How does an antibody grip a surface where greasy side chains lie among charged ones? The bacterial toxin YoeB posed that problem, offering leucines and aromatic rings to cover, with carboxylates and exposed backbone nearby that needed polar partners.

Target sequence: MKISFLEDGWHDYLYWQTQDKKTLKRINQIIKDIQRNPFDGIGKPEPLKFDLSGLWSRRINQEHRLIYQVLDNEIIIIQCRYHY

Starting antibody Fv: VH: QVQLQQSDAELVKPGASVKISCKASGYIFKYDHAHWAKQKPEQGLEWIGYIFTYRDTAKYNEKFKGKATLTADKSSSTAYMQLNSLTSEDSAVYFCKRTNAAHWGQGTTLTVSS VL: DIQMTQSPASLSVSVGETVTITCRASENVQKVLAWYQQKQGKSPQLLVYAASYLADGVPSRFSGSGSGTQYSLKINSLQSEDFGSYYCQHGKYTPYTFGGGTRLEIK

Predicted structure:
Amino acid sequence: MKISFLEDGWHDYLYWQTQDKKTLKRINQIIKDIQRNPFDGIGKPEPLKFDLSGLWSRRINQEHRLIYQVLDNEIIIIQCRYHY
Amino acid sequence: QVQLQQSDAELVKPGASVKISCKASGYIFKYDHAHWAKQKPEQGLEWIGYIFTYRDTAKYNEKFKGKATLTADKSSSTAYMQLNSLTSEDSAVYFCKRTNAAHWGQGTTLTVSS
Amino acid sequence: DIQMTQSPASLSVSVGETVTITCRASENVQKVLAWYQQKQGKSPQLLVYAASYLADGVPSRFSGSGSGTQYSLKINSLQSEDFGSYYCQHGKYTPYTFGGGTRLEIK
């Protein structure tokens, strides 16, 4: 699957690139795992509900989540900072 | 939760155009995709396309390119599908689905009759 | 395009029976697959997404399974409200084709 970043996800990714490379490495591992297994794998994959229905999360760490959507042979990174 | 309301049934003549609406009630997700599907009487479902409302970009099933045009108005949380050059083959129920809606819209019946 | 072959096309079964409906994709859809129920004259209702996740409010007698090209919807202990049509749909890449449908009728 292709990887795409929406505006918020790209802003978050660049934040980690300059602020915490250990967290960025974890994010990269999660993205690679999603490409192999969109709905199973590391980071406790979880479908989101209510206003975020149709989206998925992976746990980066205790504070932060990676929010993504699987669409059109792409993994669309919506956010990778903070918790929703 | 978001609910979808589609426009009323249409009865039109061959060669005409029609524009079907799909309005979301409540908050709509910023990166919303509005999908459309067709179902002829007593037949299966066909996917028509989607519009990514954040960027106003659409993707179509090749079968519906030139037939359908997908647009959206973010200020009213409404997605639209225009169908052109109508024939009896376009007579069907048309459904919409938005990213964070729990359910498809109720459907819009189109009847093309000479 | 990914073709979805759904079987059987129809079933006539009694309340209390267990039903399995299958979909075969012409290529690997990586579990990007949904199941819908549709009652006569109504819109499709989501039952299962991501191959095996139940939609909110769907009874636990419904279950989805599969991977790669082979997927199944199972209904344990069929109830009278379960009759209608069932469709699979892949979401791997466009066009997001549906299976041909399964009409489930109660004897």

All structures and binding effects here were computed, and none has been checked by experiment. Binder residues are marked HC (heavy chain) or LC (light chain), numbered sequentially along each chain; unmarked residues are YoeB's.

At the outset, HC covered Leu6, Leu55, Leu71 and Ile78, LC lay against Phe39, Pro47 and Trp56, and both reached Asp72. Each mutant was compared with the baseline, the best design up to that point.

## HC 59

Mutating HC lysine 59 to arginine left predicted binding essentially unchanged. Both side chains formed a salt bridge with Asp72, although only lysine also packed against it. Either cation apparently served, and the baseline kept lysine.

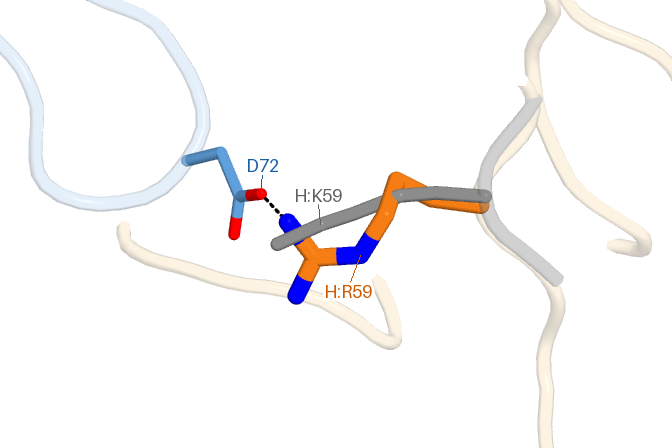
HC lysine 59 to arginine beside Asp72, with the old side chain gray, the new one orange and target residues blue. Dashes in these pictures mark polar contacts in a single prediction; the description keeps to bonds found in a majority of the models.

## HC 33 and LC 96

Together, HC histidine 33 to leucine and LC tyrosine 96 to asparagine gave a predicted gain. HC Leu33 took over the contact with Leu71, plausibly a better hydrophobic match. LC Asn96 gave up tyrosine's contacts with Leu71 and Asp72, while HC Phe52 reached Ile76 and HC Arg55 paired with Glu74. Neither mutation was tested alone, and both entered the baseline.

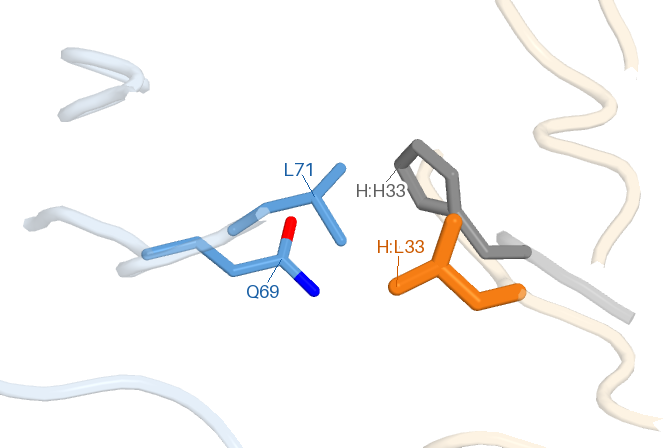
HC histidine 33 to leucine, with Gln69 and Leu71.

## HC 27 and 31

The mutant combining HC tyrosine 27 to lysine with HC tyrosine 31 to arginine was expected to be a much weaker binder. HC Lys27 lost the contact with Asp51. HC Arg31 kept Ile78 and paired with Asp8 but left Leu6, and the pose shifted. The new salt bridge apparently could not repay the lost packing.

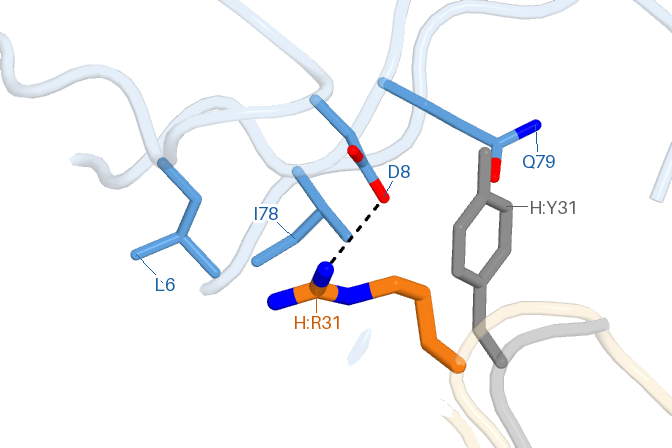
HC tyrosine 31 to arginine near Leu6, Asp8, Ile78 and Gln79, with the old binder overlaid on the new pose.

## HC 101

HC alanine 101 to isoleucine produced a predicted gain and was carried forward. Neither residue made steady contact with YoeB, though the backbone of HC Tyr31 gained a hydrogen bond to Gln69. The larger side chain may have braced the loops, but the contacts did not establish a cause.

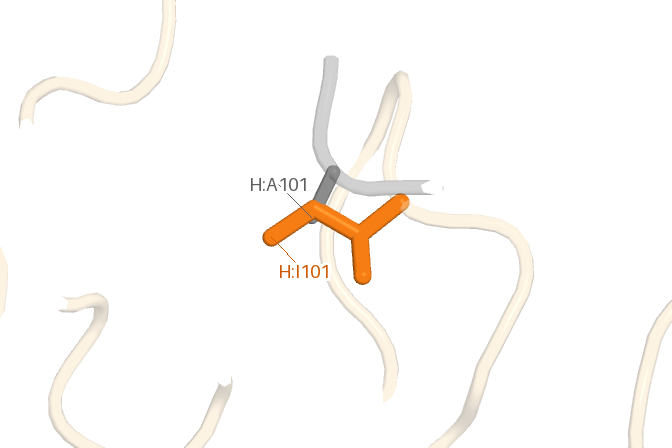
HC alanine 101 to isoleucine, with no target residue close enough to draw.

## LC 91 and 93

A predicted loss followed LC glycine 91 to asparagine plus LC tyrosine 93 to lysine. Position 91 hardly reached YoeB either way. The tyrosine had rested against Asn73, whereas lysine only grazed it and Asp72, forming no salt bridge. The pair was dropped.

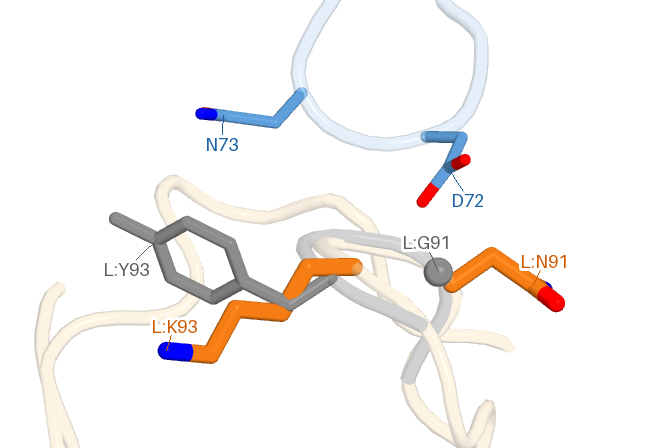
LC glycine 91 to asparagine and LC tyrosine 93 to lysine, with Asp72 and Asn73.

## LC 91

On its own, LC glycine 91 to asparagine was expected to make a weaker binder. Glycine had brushed Leu71 and Asp72, and asparagine brushed only Asp72. So small a difference explained little, and the baseline stood.

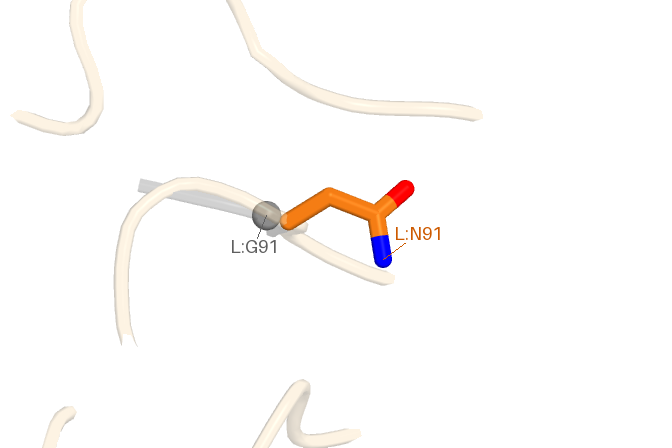
LC glycine 91 to asparagine, with no target residue within drawing range.

## HC 55

Changing HC arginine 55 to glutamine brought a predicted loss. The salt bridge to Glu74 disappeared, and neutral glutamine found no lasting partner, suggesting that this acidic spot favored a long, positive side chain.

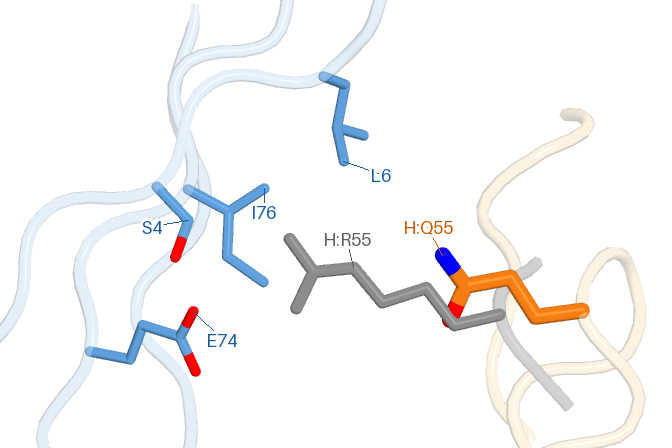
HC arginine 55 to glutamine, with Ser4, Leu6, Glu74 and Ile76.

## HC 50 and 55

With HC tyrosine 50 to phenylalanine and HC arginine 55 to glycine, the predicted loss was large. Lacking a hydroxyl, HC Phe50 lost the hydrogen bond to Asp72 and lay against Leu71 instead. Glycine could not reach Glu74. Two carboxylates had each lost a partner, though the costs could not be separated.

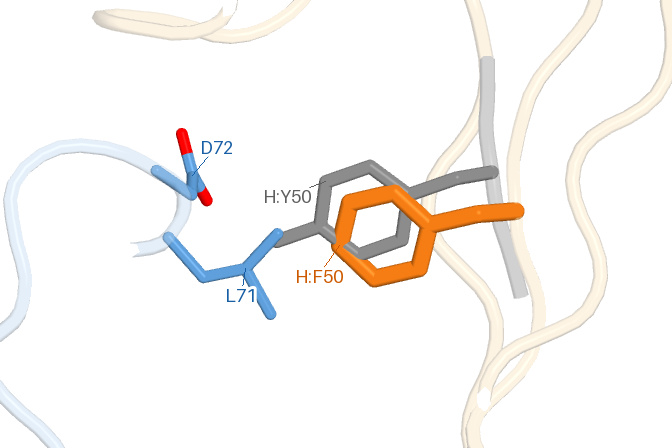
HC tyrosine 50 to phenylalanine, with Leu71 and Asp72.

## LC 30

LC glutamine 30 to valine was expected to yield a far weaker binder. Glutamine had hydrogen-bonded to the backbone of Gln35 and Arg36 while leaning on Pro38. Short, nonpolar valine did none of this and merely skimmed Phe39. Reach and a polar tip both seemed important here.

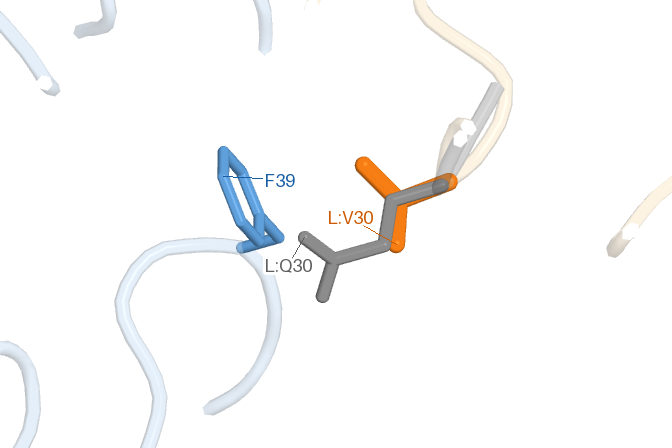
LC glutamine 30 to valine near Phe39, with the old binder overlaid on the new pose.

## HC 54 and LC 94

Pairing HC tyrosine 54 to tryptophan with LC threonine 94 to alanine led to a large predicted loss. Tryptophan did not keep tyrosine's contact with Leu6, and alanine scarcely reached Asp72, where threonine had packed. HC Phe52 also left Ile76 and HC Arg55 left Glu74, so the disturbance spread beyond the mutated sites.

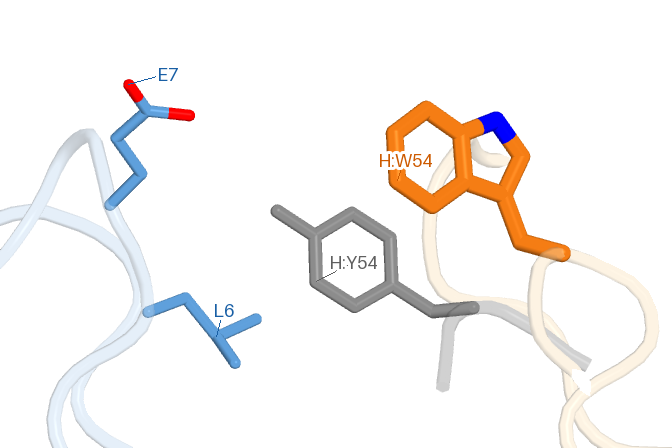
HC tyrosine 54 to tryptophan, with Leu6 and Glu7.

## LC 49 and 50

LC tyrosine 49 to tryptophan, together with LC alanine 50 to leucine, was expected to give a much weaker binder. The original pair had covered Phe39, Pro47 and Trp56. The mutant adopted a different pose, with LC Trp49 against Lys49 and Phe50, and LC Leu50 against Pro47. The patch probably could not accommodate the combined bulk.

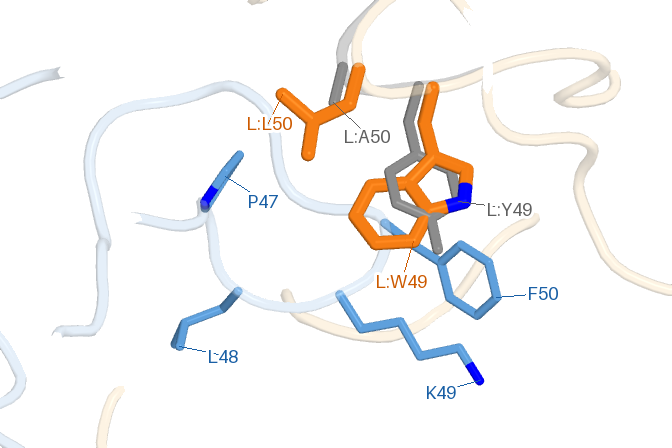
LC tyrosine 49 to tryptophan and LC alanine 50 to leucine near Pro47, Leu48, Lys49 and Phe50, with the old binder overlaid on the new pose.

## LC 93

For LC tyrosine 93 to glutamate, the result was a predicted loss. Like lysine earlier, glutamate made only glancing contact with Asp72 and Asn73. Since opposite charges behaved alike, the missing ring against Asn73 was a simpler explanation than repulsion alone.

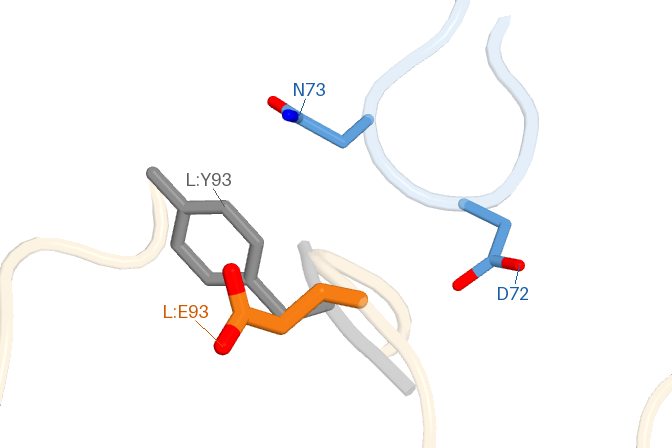
LC tyrosine 93 to glutamate, with Asp72 and Asn73.

## HC 100

The HC asparagine 100 to serine mutant was expected to be a weaker binder. Asparagine had sat against Ser53; serine instead met Gly54 and hydrogen-bonded to Gln69. The contacts left the loss unexplained, but an added hydrogen bond was no guarantee of improvement.

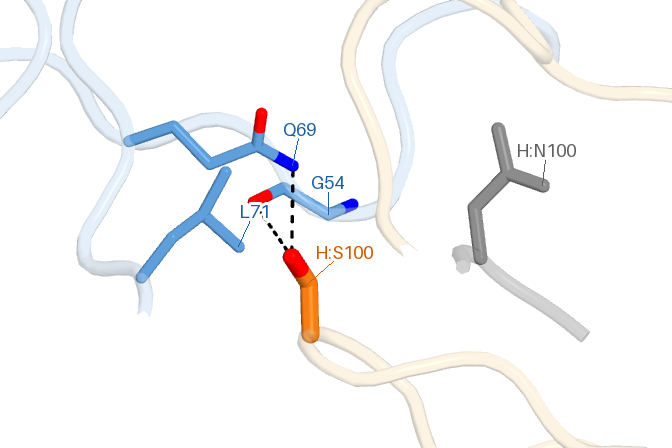
HC asparagine 100 to serine near Gly54, Gln69 and Leu71, with the old binder overlaid on the new pose.

## HC 54

Alone, HC tyrosine 54 to tryptophan gave a predicted loss. It still touched Leu6, but the HC Arg55 bridge to Glu74 and the HC Tyr31 bond to Gln69 vanished, perhaps because the larger ring displaced its neighbors. The steeper loss earlier suggested that LC Ala94 had added a cost.

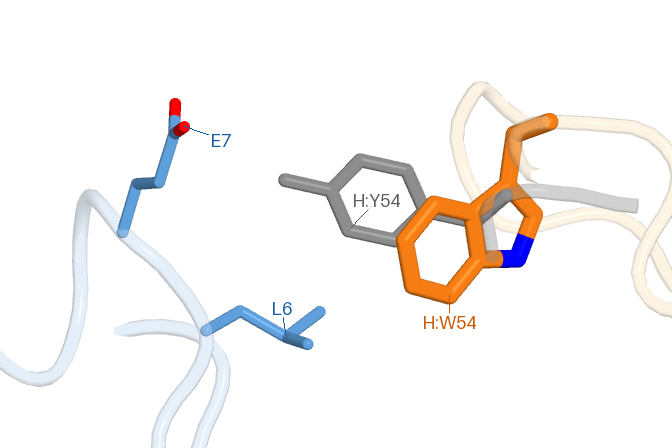
HC tyrosine 54 to tryptophan as a single mutation, with Leu6 and Glu7.

## HC 54 and LC 91

Combining HC tyrosine 54 to leucine with LC glycine 91 to asparagine brought a predicted gain, and both joined the baseline. Leucine kept the Leu6 contact, while LC Asn91 only brushed Asp72. Elsewhere, HC Ile28 formed a backbone-to-backbone hydrogen bond with Asp51 and HC Arg98 bonded to Ser53, though some packing on Leu55, Phe39 and Asn73 was lost.

Because LC Asn91 alone had been unfavorable, the compact leucine was the likelier contributor, perhaps letting HC settle differently. It was never tested alone, however, and the mutations may have cooperated.

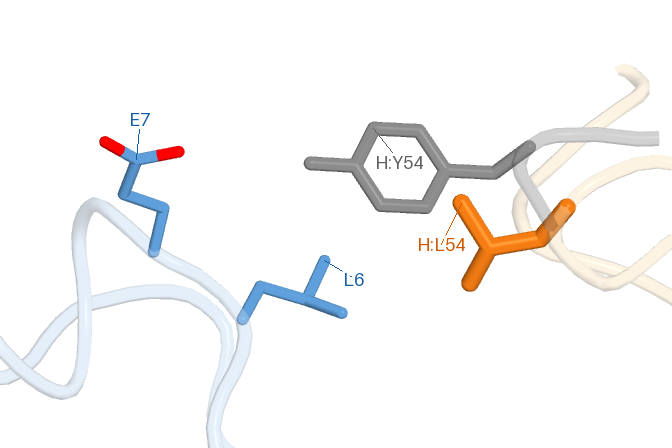
HC tyrosine 54 to leucine, with Leu6 and Glu7.

## HC 103

A large predicted loss came with HC histidine 103 to leucine. Histidine had only grazed Ser53, and leucine made no steady contact. Yet HC Ile28 lost its bond to Asp51, HC Arg98 its bond to the Ser53 backbone, and HC Arg55 a bond to Ser4. Histidine may have supported the binding loops indirectly.

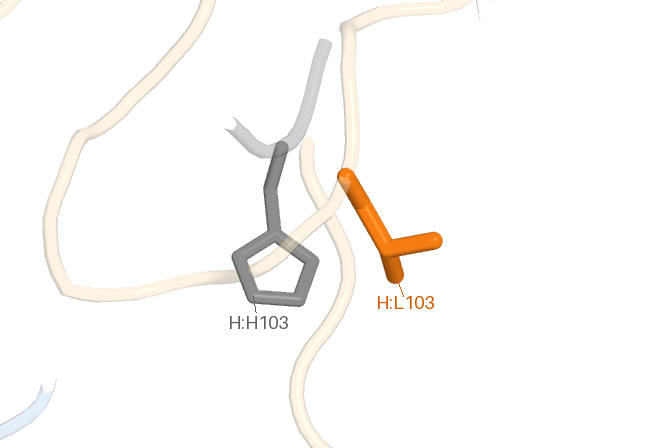
HC histidine 103 to leucine, with the old binder overlaid on the new pose and no target residue close enough to draw.

## HC 32 and 54

The mutant carrying HC aspartate 32 to asparagine and HC leucine 54 to isoleucine was expected to be a far weaker binder. HC Asn32 lost aspartate's faint contacts with Gln69 and Leu71, HC Ile54 no longer held Leu6, and the bonds to Asp51 and Ser4 disappeared. Either the lost charge or the altered branching could have been responsible.

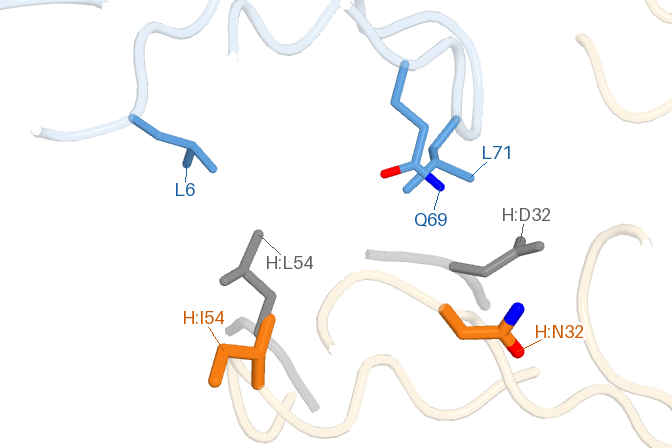
HC aspartate 32 to asparagine and HC leucine 54 to isoleucine, with Leu6, Gln69 and Leu71.

## The resulting design

The best design carried HC Leu33, HC Leu54, HC Ile101, LC Asn91 and LC Asn96. It was expected to be a much stronger binder than the starting antibody, and its interface was modeled with confidence.

Final sequence: VH: QVQLQQSDAELVKPGASVKISCKASGYIFKYDLAHWAKQKPEQGLEWIGYIFTLRDTAKYNEKFKGKATLTADKSSSTAYMQLNSLTSEDSAVYFCKRTNIAHWGQGTTLTVSS VL: DIQMTQSPASLSVSVGETVTITCRASENVQKVLAWYQQKQGKSPQLLVYAASYLADGVPSRFSGSGSGTQYSLKINSLQSEDFGSYYCQHNKYTPNTFGGGTRLEIK

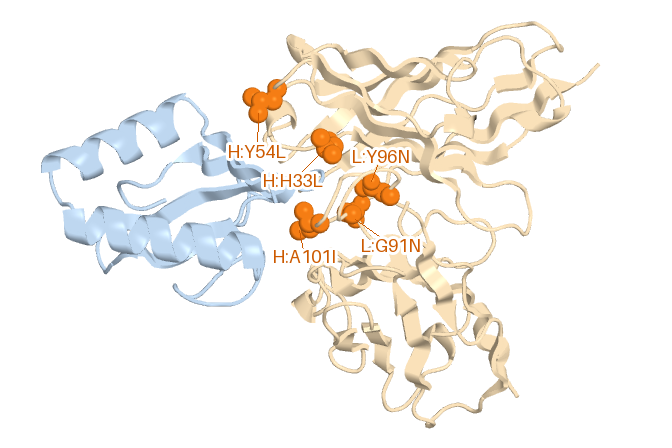
The final complex, with YoeB pale blue, the binder pale orange and side chains differing from the start as orange spheres.

The predictions favored well-fitted hydrophobic contacts: HC Tyr31 over Leu6, Leu55 and Ile78, HC Leu54 on Leu6, and HC Leu33 and HC Phe52 on Leu71. Around Trp56, they favored the ring of LC Tyr49 beside small LC Ala50, with LC Tyr53 completing the cover.

At the polar sites, they favored a cation at HC 55 for Glu74, and lysine or arginine at HC 59 alongside the HC Tyr50 hydroxyl for Asp72. LC 30 suited a long hydrogen-bonding side chain for the backbone of Gln35 and Arg36. Away from close contact, isoleucine was preferred at HC 101 and histidine at HC 103.

The changes to avoid, by these predictions, were tryptophan at HC 54, joint enlargement of LC 49 and 50, swapping interface tyrosines for charges, and stripping polar partners from YoeB's carboxylates or exposed backbone.